# A nanobody on the helices of an ImmA/IrrE protein

The surface our binder covers is mostly helical: a patch of leucines and isoleucines, bordered by charged and polar side chains and short loops. It belongs to an ImmA/IrrE family metallo-endopeptidase from Lacticaseibacillus.

Here is the target: MTNNDRDDIIPYLIHRYGSADPFKIAEQLNVDVRWTDLGGEVLGRTRNLFGQPIVMLDFSIRESLKKYFVMGHELGHVLLHADVGGYYKMVPHGDDRAEAQADAFGKELMIWLFQEDYGRLPDTYGDLVHAYGCPEM

And here is our starting nanobody: QVQLVESGGGLVQAGGSLRLSCAASGSIGGITYTGWYRQAPGKQRELVATIFAGGIIFYADSVKGRFTISRDNAKNTVYLQMNSLKPEDTAVYYCRHKKYGFGGSDDYWGQGTQVTVSS

The two are predicted to dock like this:
């Protein structure tokens, strides 16, 4: 399913910054990415402090390909979701719509990253699960 | 359903300023970003500026430093302040709101507002 969208934001970001790698995109967007102990239950968390977007990633995924999907998911929060009141919406289990949007953003970005890394489209969703830790269905 | 009403276009001399407004109404929950686009006769529509719900802003290189996008959440309105206007800025300007991440496109477009910059 494709939009007829030359002005789709994910292709735009990739064209502008030269890569679908969410860590490179975050760097270009001046997102402060930090590795920390989130307790292992939460793998990523997005906050906005004084206008500065911050993504915190759990140490448990630092050496895992899963970090790519998790960073893409959090980047979706950075871009797509208002941080109303700053401190009130820090928890990843908040709005179900917001989580669905961030998941969709992360998955779409990983499709582009797969093409960048492998020179072809993924054959199945399982390719994204294995390559980048996208959530199993 | 989201309805967008653009306003603020018009005729202005080169070097002048205009402020475009895009007022949103209806089911506006879940809008993830707003963009201003422009299309000159015989040319492809181009992105001018984007403001994300998370606050990140992009500008096309051709308008950077001259145009400012901003948002008033209380009024559900996004603005494009256009300073130091050039004849090359002449176009129909469109506002776009998007709800990302669901099957089928949730794109909402205004009807456009004409901006004409005379030399």
């Amino acid at each position: 399913m494709t939009n007829n969208d030359r002005d789709d934001i994910i292709p735009y970001l990739i064209h502008r910054y030269g890569s679908a790698d969410p860590f490179k995109i975050a760097e270009q967007l001046n997102v402060d990415v930090r590795w920390t102990d989130l307790g292992g239950e939460v793998l990523g968390r997005t906050r906005n402090l004084f206008g500065q977007p911050i993504v915190m990633l759990d140490f448990s995924i630092r050496e895992s390909l899963k970090k790519y999907f998790v960073m893409g998911h959090e980047l979706g929060h950075v871009l797509l979701h208002a941080d109303v009141g700053g401190y009130y919406k820090m928890v990843p289990h908040g709005d179900d719509r917001a989580e669905a949007q961030a998941d969709a953003f992360g998955k779409e970005l990983m499709i582009w990253l797969f093409q960048e890394d492998y020179g072809r489209l993924p054959d199945t969703y399982g390719d994204l699960v294995h390559a980048y830790g996208c959530p199993e269905m | 359903q989201v309805q967008l009403v653009e306003s603020g276009g018009g005729l202005v001399q080169a070097g002048g300023s205009l402020r475009l407004s895009c007022a949103a109404s209806g089911s506006i929950g879940g809008i993830t970003y707003t963009g201003w686009y422009r299309q000159a006769p015989g040319k492809q529509r181009e992105l001018v500026a984007t403001i994300f719900a998370g606050g990140i802003i992009f500008y096309a290189d051709s308008v950077k430093g001259r145009f400012t996008i901003s948002r008033d959440n209380a009024k559900n309105t996004v603005y494009l302040q256009m300073n130091s206007l050039k004849p090359e800025d002449t176009a129909v300007y469109y506002c776009r709101h998007k709800k990302y991440g669901f099957g089928g496109s949730d794109d909402y477009w205004g009807q456009g507002t004409q901006v004409t910059v005379s030399s």

Numbering runs sequentially along each chain, without an antibody scheme. Every structure and binding change we discuss is computed, not measured in the lab. Each variant makes one mutation in the running best.

## Y33F

We begin in the binder's CDR1, where Y33 rests against target I9. Applied to the running best, Y33F is predicted to disfavor binding. The ring still meets I9, and binder Q44 even gains a hydrogen bond to target N3. These contacts don't explain the cost of removing the hydroxyl. We keep tyrosine.

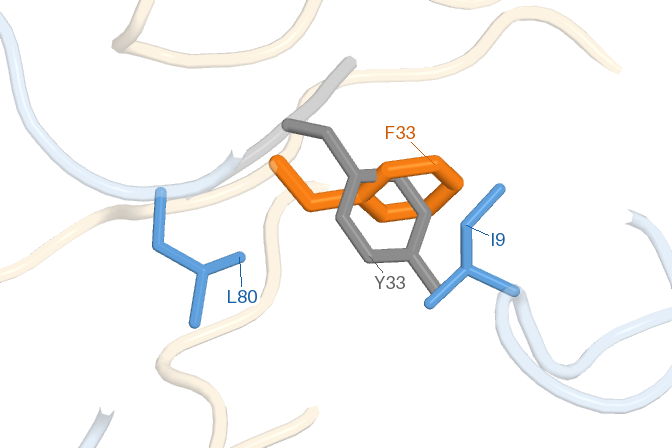
Y33F, with the old side chain in gray, the new one in orange, and target I9 and L80 in blue. Only one of the repeated predictions is pictured each time, with dashes for its possible hydrogen bonds; some don't hold up in repeat predictions, and the text doesn't count them.

## G54Y

In CDR2, binder G54 makes a backbone-to-backbone hydrogen bond with target L79. The G54Y variant, set against the running best, is predicted to be a much weaker binder. No reliable docking arrangement emerges, so we can't read its contacts. Presumably a ring has no room where the backbones come so close. Glycine stays.

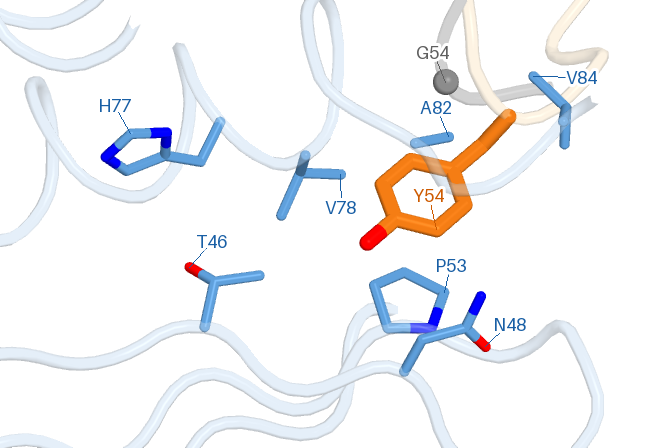
G54Y among target residues including P53, H77, V78 and A82.

## T32N

Binder T32, in CDR1, lies against target L80 and Q101. The T32N variant's predicted binding outperforms the running best. Asparagine still touches L80, and now hydrogen-bonds to its backbone and to Q101. Elsewhere, binder G30 loses its bond to Q101, while binder R96 settles against target D7. An amide both donates and accepts hydrogen bonds, which probably suits these polar partners. We carry T32N forward.

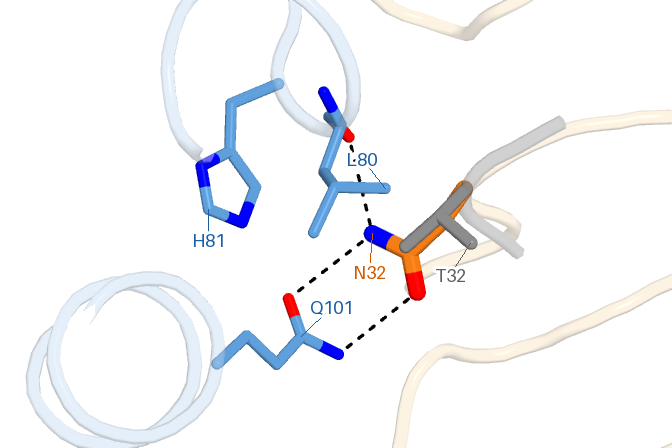
T32N beside target L80, H81 and Q101.

## A53G

Binder A53, in CDR2, sits against target H81. If the binder is given A53G, it is expected to bind the target far worse. Glycine only grazes the stretch from L79 to A82, and binder N32 loses its bond to the L80 backbone, although binder G30 and Y37 pick up hydrogen bonds. The methyl group may fill a small space and steady the loop. We keep alanine.

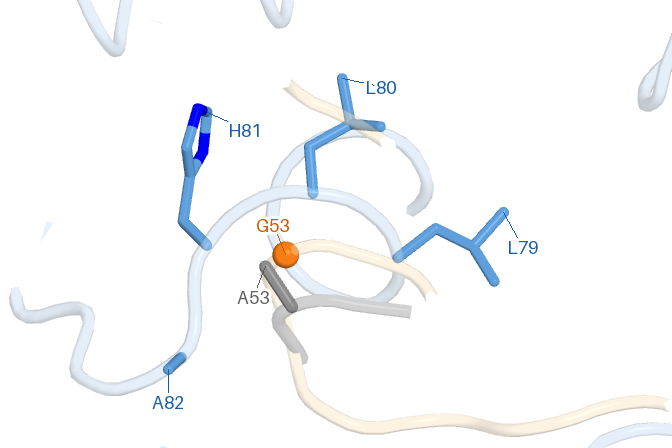
A53G with target L79, L80, H81 and A82.

## F58I

Further along CDR2, binder F58 spreads across target Y12, L13, R16 and L29. Carrying F58I, the binder is predicted to be much stronger than the running best.

Isoleucine retains only R16 and L29, but look at its neighbors. Binder A53 gains a backbone-to-backbone bond with target L79, the backbone of binder Y59 bonds to target R16, and binder D61 forms a salt bridge with that same arginine. The smaller side chain seems to let this whole segment seat more closely. F58I joins T32N in the running best.

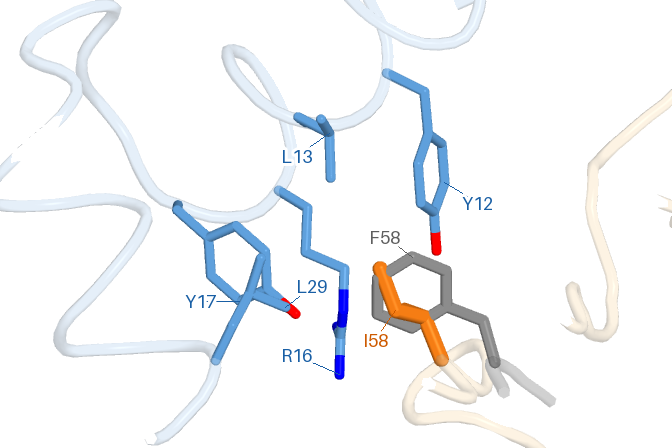
F58I facing target Y12, L13, R16, Y17 and L29.

## N32R

We return to binder N32, with its hydrogen bonds to target Q101 and the L80 backbone. Applied to the running best, N32R strongly disfavors binding in the prediction. Arginine still touches L80 and bonds to Q101, but it loses the backbone bond and brings positive charge near target R97. Binder A53 and Y100 lose contacts too. Repulsion and bulk may both contribute, and we stay with asparagine.

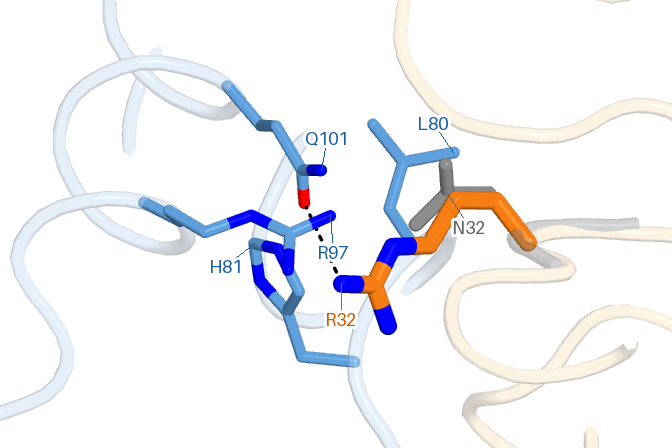
N32R with target L80, H81, R97 and Q101.

## G54A

Now we add a methyl group to binder G54, whose backbone pairs with target L79. The G54A variant, set against the running best, is computed to be a far weaker binder. Alanine merely brushes the target. Both this position and binder A53 lose their bonds to L79, and binder I56 leaves target L29. Together with G54Y, this suggests that the turn needs glycine, for lack of space or for a backbone shape other residues adopt poorly. We keep it.

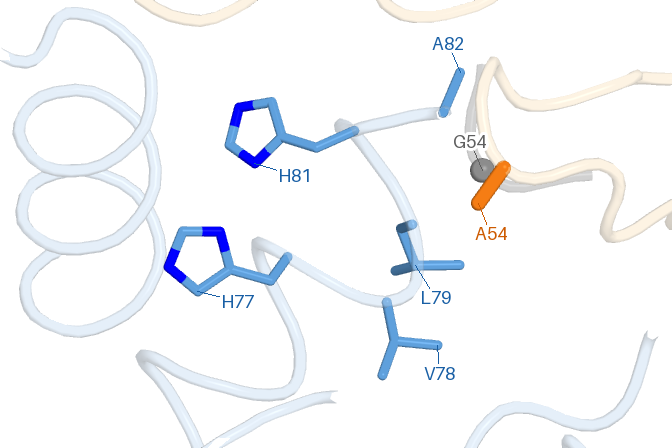
G54A near target H77, V78, L79, H81 and A82.

## N32S

Next, serine replaces binder N32, the partner of target L80 and Q101. The N32S variant's predicted binding falls far short of the running best. Serine scarcely reaches L80 and makes neither hydrogen bond. Binder I58 also loses target R16, and gains elsewhere, including a salt bridge from binder K98 to target D8, don't compensate. Serine is polar but apparently too short, so asparagine remains.

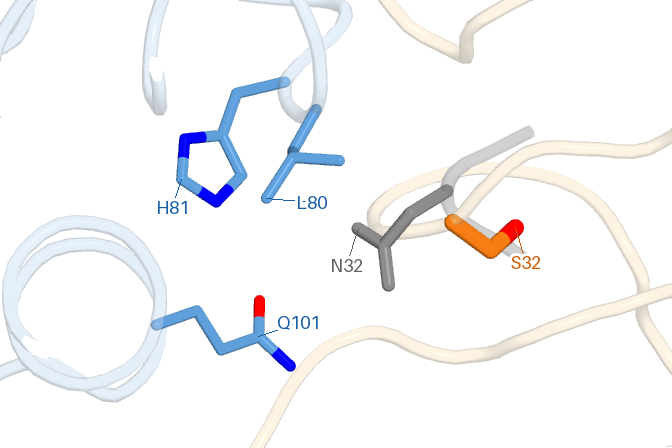
N32S alongside target L80, H81 and Q101.

## I56W

Binder I56, in CDR2, nestles against target L29 and L79. If the binder is given I56W, we expect it to bind much worse. Tryptophan actually touches more, adding target P53 and V78 and a hydrogen bond to the L29 backbone. But binder A53 loses its bond to L79, and binder I58 comes away from L29. The large ring probably props its neighbors off the surface. Isoleucine stays.

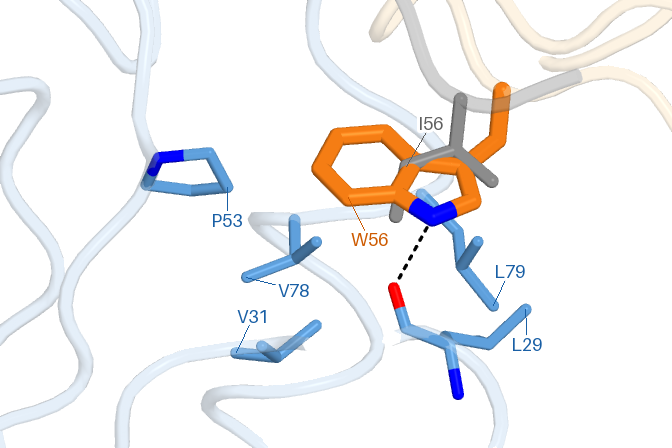
I56W with target L29, V31, P53, V78 and L79.

## F52L

At the start of CDR2, binder F52 contacts target I9 and L79. Carrying F52L, the binder is predicted to be far weaker than the running best. Leucine reaches the same residues, and binder Y37 gains a bond to the backbone of target D7, so the contacts alone don't account for this. Perhaps a broad, flat ring fills the space better. We retain phenylalanine.

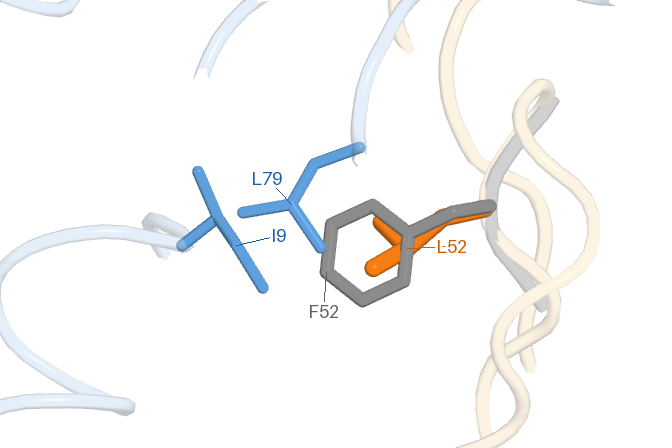
F52L with target I9 and L79.

## F52E

Now glutamate takes the place of binder F52 against target I9 and L79. Applied to the running best, F52E is predicted to disfavor binding heavily. The complex has no trustworthy modelled arrangement. Burying a carboxylate among nonpolar side chains is likely costly, and like leucine, glutamate lacks the ring. Phenylalanine stays again.

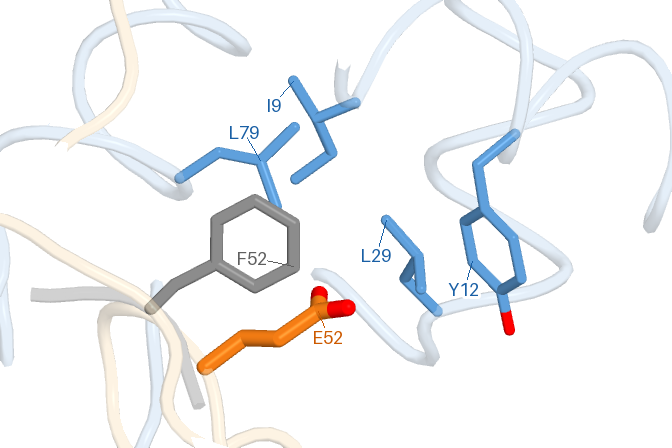
F52E near target I9, Y12, L29 and L79.

## R96W

At the base of CDR3, binder R96 lies along target D7 and hydrogen-bonds to its backbone. The R96W variant, set against the running best, is predicted to be a weaker binder. Tryptophan finds no lasting contact, and the nanobody shifts on the target. Arginine's long, flexible reach probably helps hold it to this acidic loop, so we keep it.

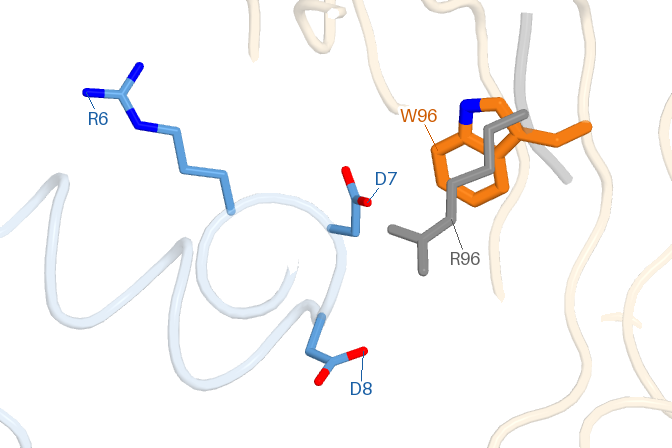
R96W beside target R6, D7 and D8.

## N32L

Leucine is similar in size to binder N32, which bonds to target L80 and Q101. The N32L variant's modelled binding underperforms the running best. Leucine touches both residues, but its side chain cannot hydrogen-bond. Binder Y100 also loses target L80, A104 and F105, while binder F102 gains A104. Taken with threonine, arginine and serine, this suggests that size and hydrogen bonding both matter here. We hold on to asparagine.

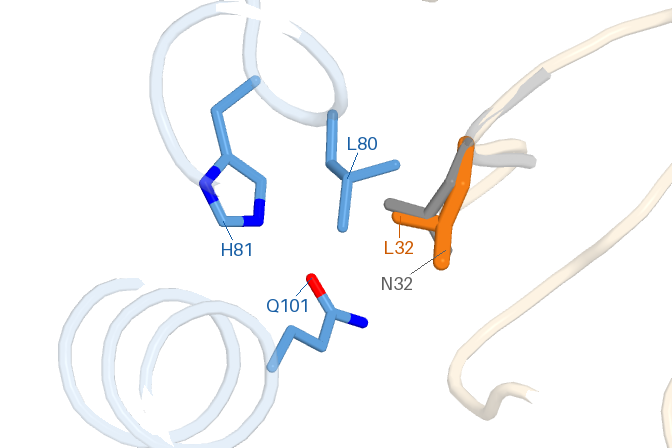
N32L next to target L80, H81 and Q101.

## D107T

Binder D107, late in CDR3, has no consistent contact with the target. If the binder is given D107T, it is expected to bind about the same. Threonine doesn't engage the target either, so the charge here appears to matter little. The running best is unchanged.

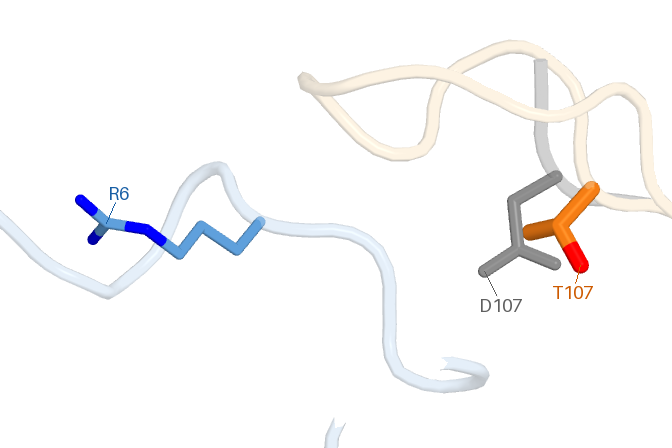
D107T and target R6.

## F102A

In the running best, binder F102 of CDR3 leans on target E108. Carrying F102A, the binder is predicted to be little different from the running best. Alanine gives up that contact, which suggests that a ring against this glutamate contributes little. We don't adopt the mutation.

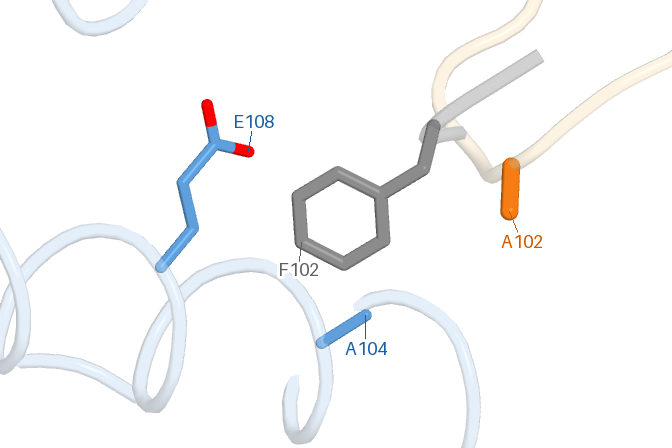
F102A with target A104 and E108.

## T34S

Binder T34, in CDR1, makes no persistent contact with the target. Applied to the running best, T34S is predicted to be roughly binding-neutral. Serine also stays off the target. Binder Y100, however, trades its contacts with target A104, F105 and E108 for a fuller one with Q101, so CDR3 may have some freedom in how it sits. We keep threonine.

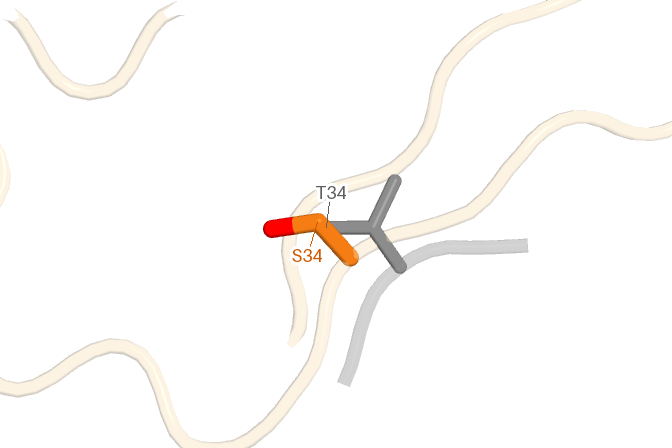
T34S, with no target residue close enough to be drawn.

## What this target wants from a binder

The best design overall carries T32N and F58I. Its modelled interface is confident, and its predicted binding is far better than the start's.

Here is its sequence: QVQLVESGGGLVQAGGSLRLSCAASGSIGGINYTGWYRQAPGKQRELVATIFAGGIIIYADSVKGRFTISRDNAKNTVYLQMNSLKPEDTAVYYCRHKKYGFGGSDDYWGQGTQVTVSS

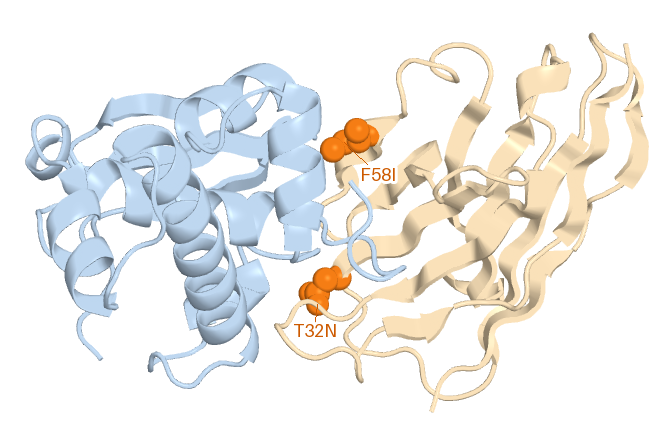
The final complex, with the target in pale blue, the binder in pale orange, and the side chains that differ from the start as orange spheres.

The predictions favor a closely seated CDR2. They call for phenylalanine at binder position 52, against target I9 and L79, then alanine at 53 and glycine at 54, whose backbones bond to L79. At 56 and 58 they favor compact isoleucines beside target L29, an arrangement in which binder Y59 and D61 reach target R16.

Around that core, they favor asparagine at binder position 32 for target Q101 and the L80 backbone, tyrosine at 33 against I9, and arginine at 96 for the D7 backbone. Binder Y100 makes broad contact but is never mutated, so its contribution remains uncertain. Positions 34, 102 and 107 tolerate the mutations tried.

What they disfavor is a side chain at 54, the loss of the methyl at 53, large rings at 56, 58 or 96, a smaller or charged residue at 52, and positive charge at 32 near target R97. Above all, watch the neighbors: here, a side chain that touches more of the target can lower predicted binding, apparently by unseating the backbone beside it.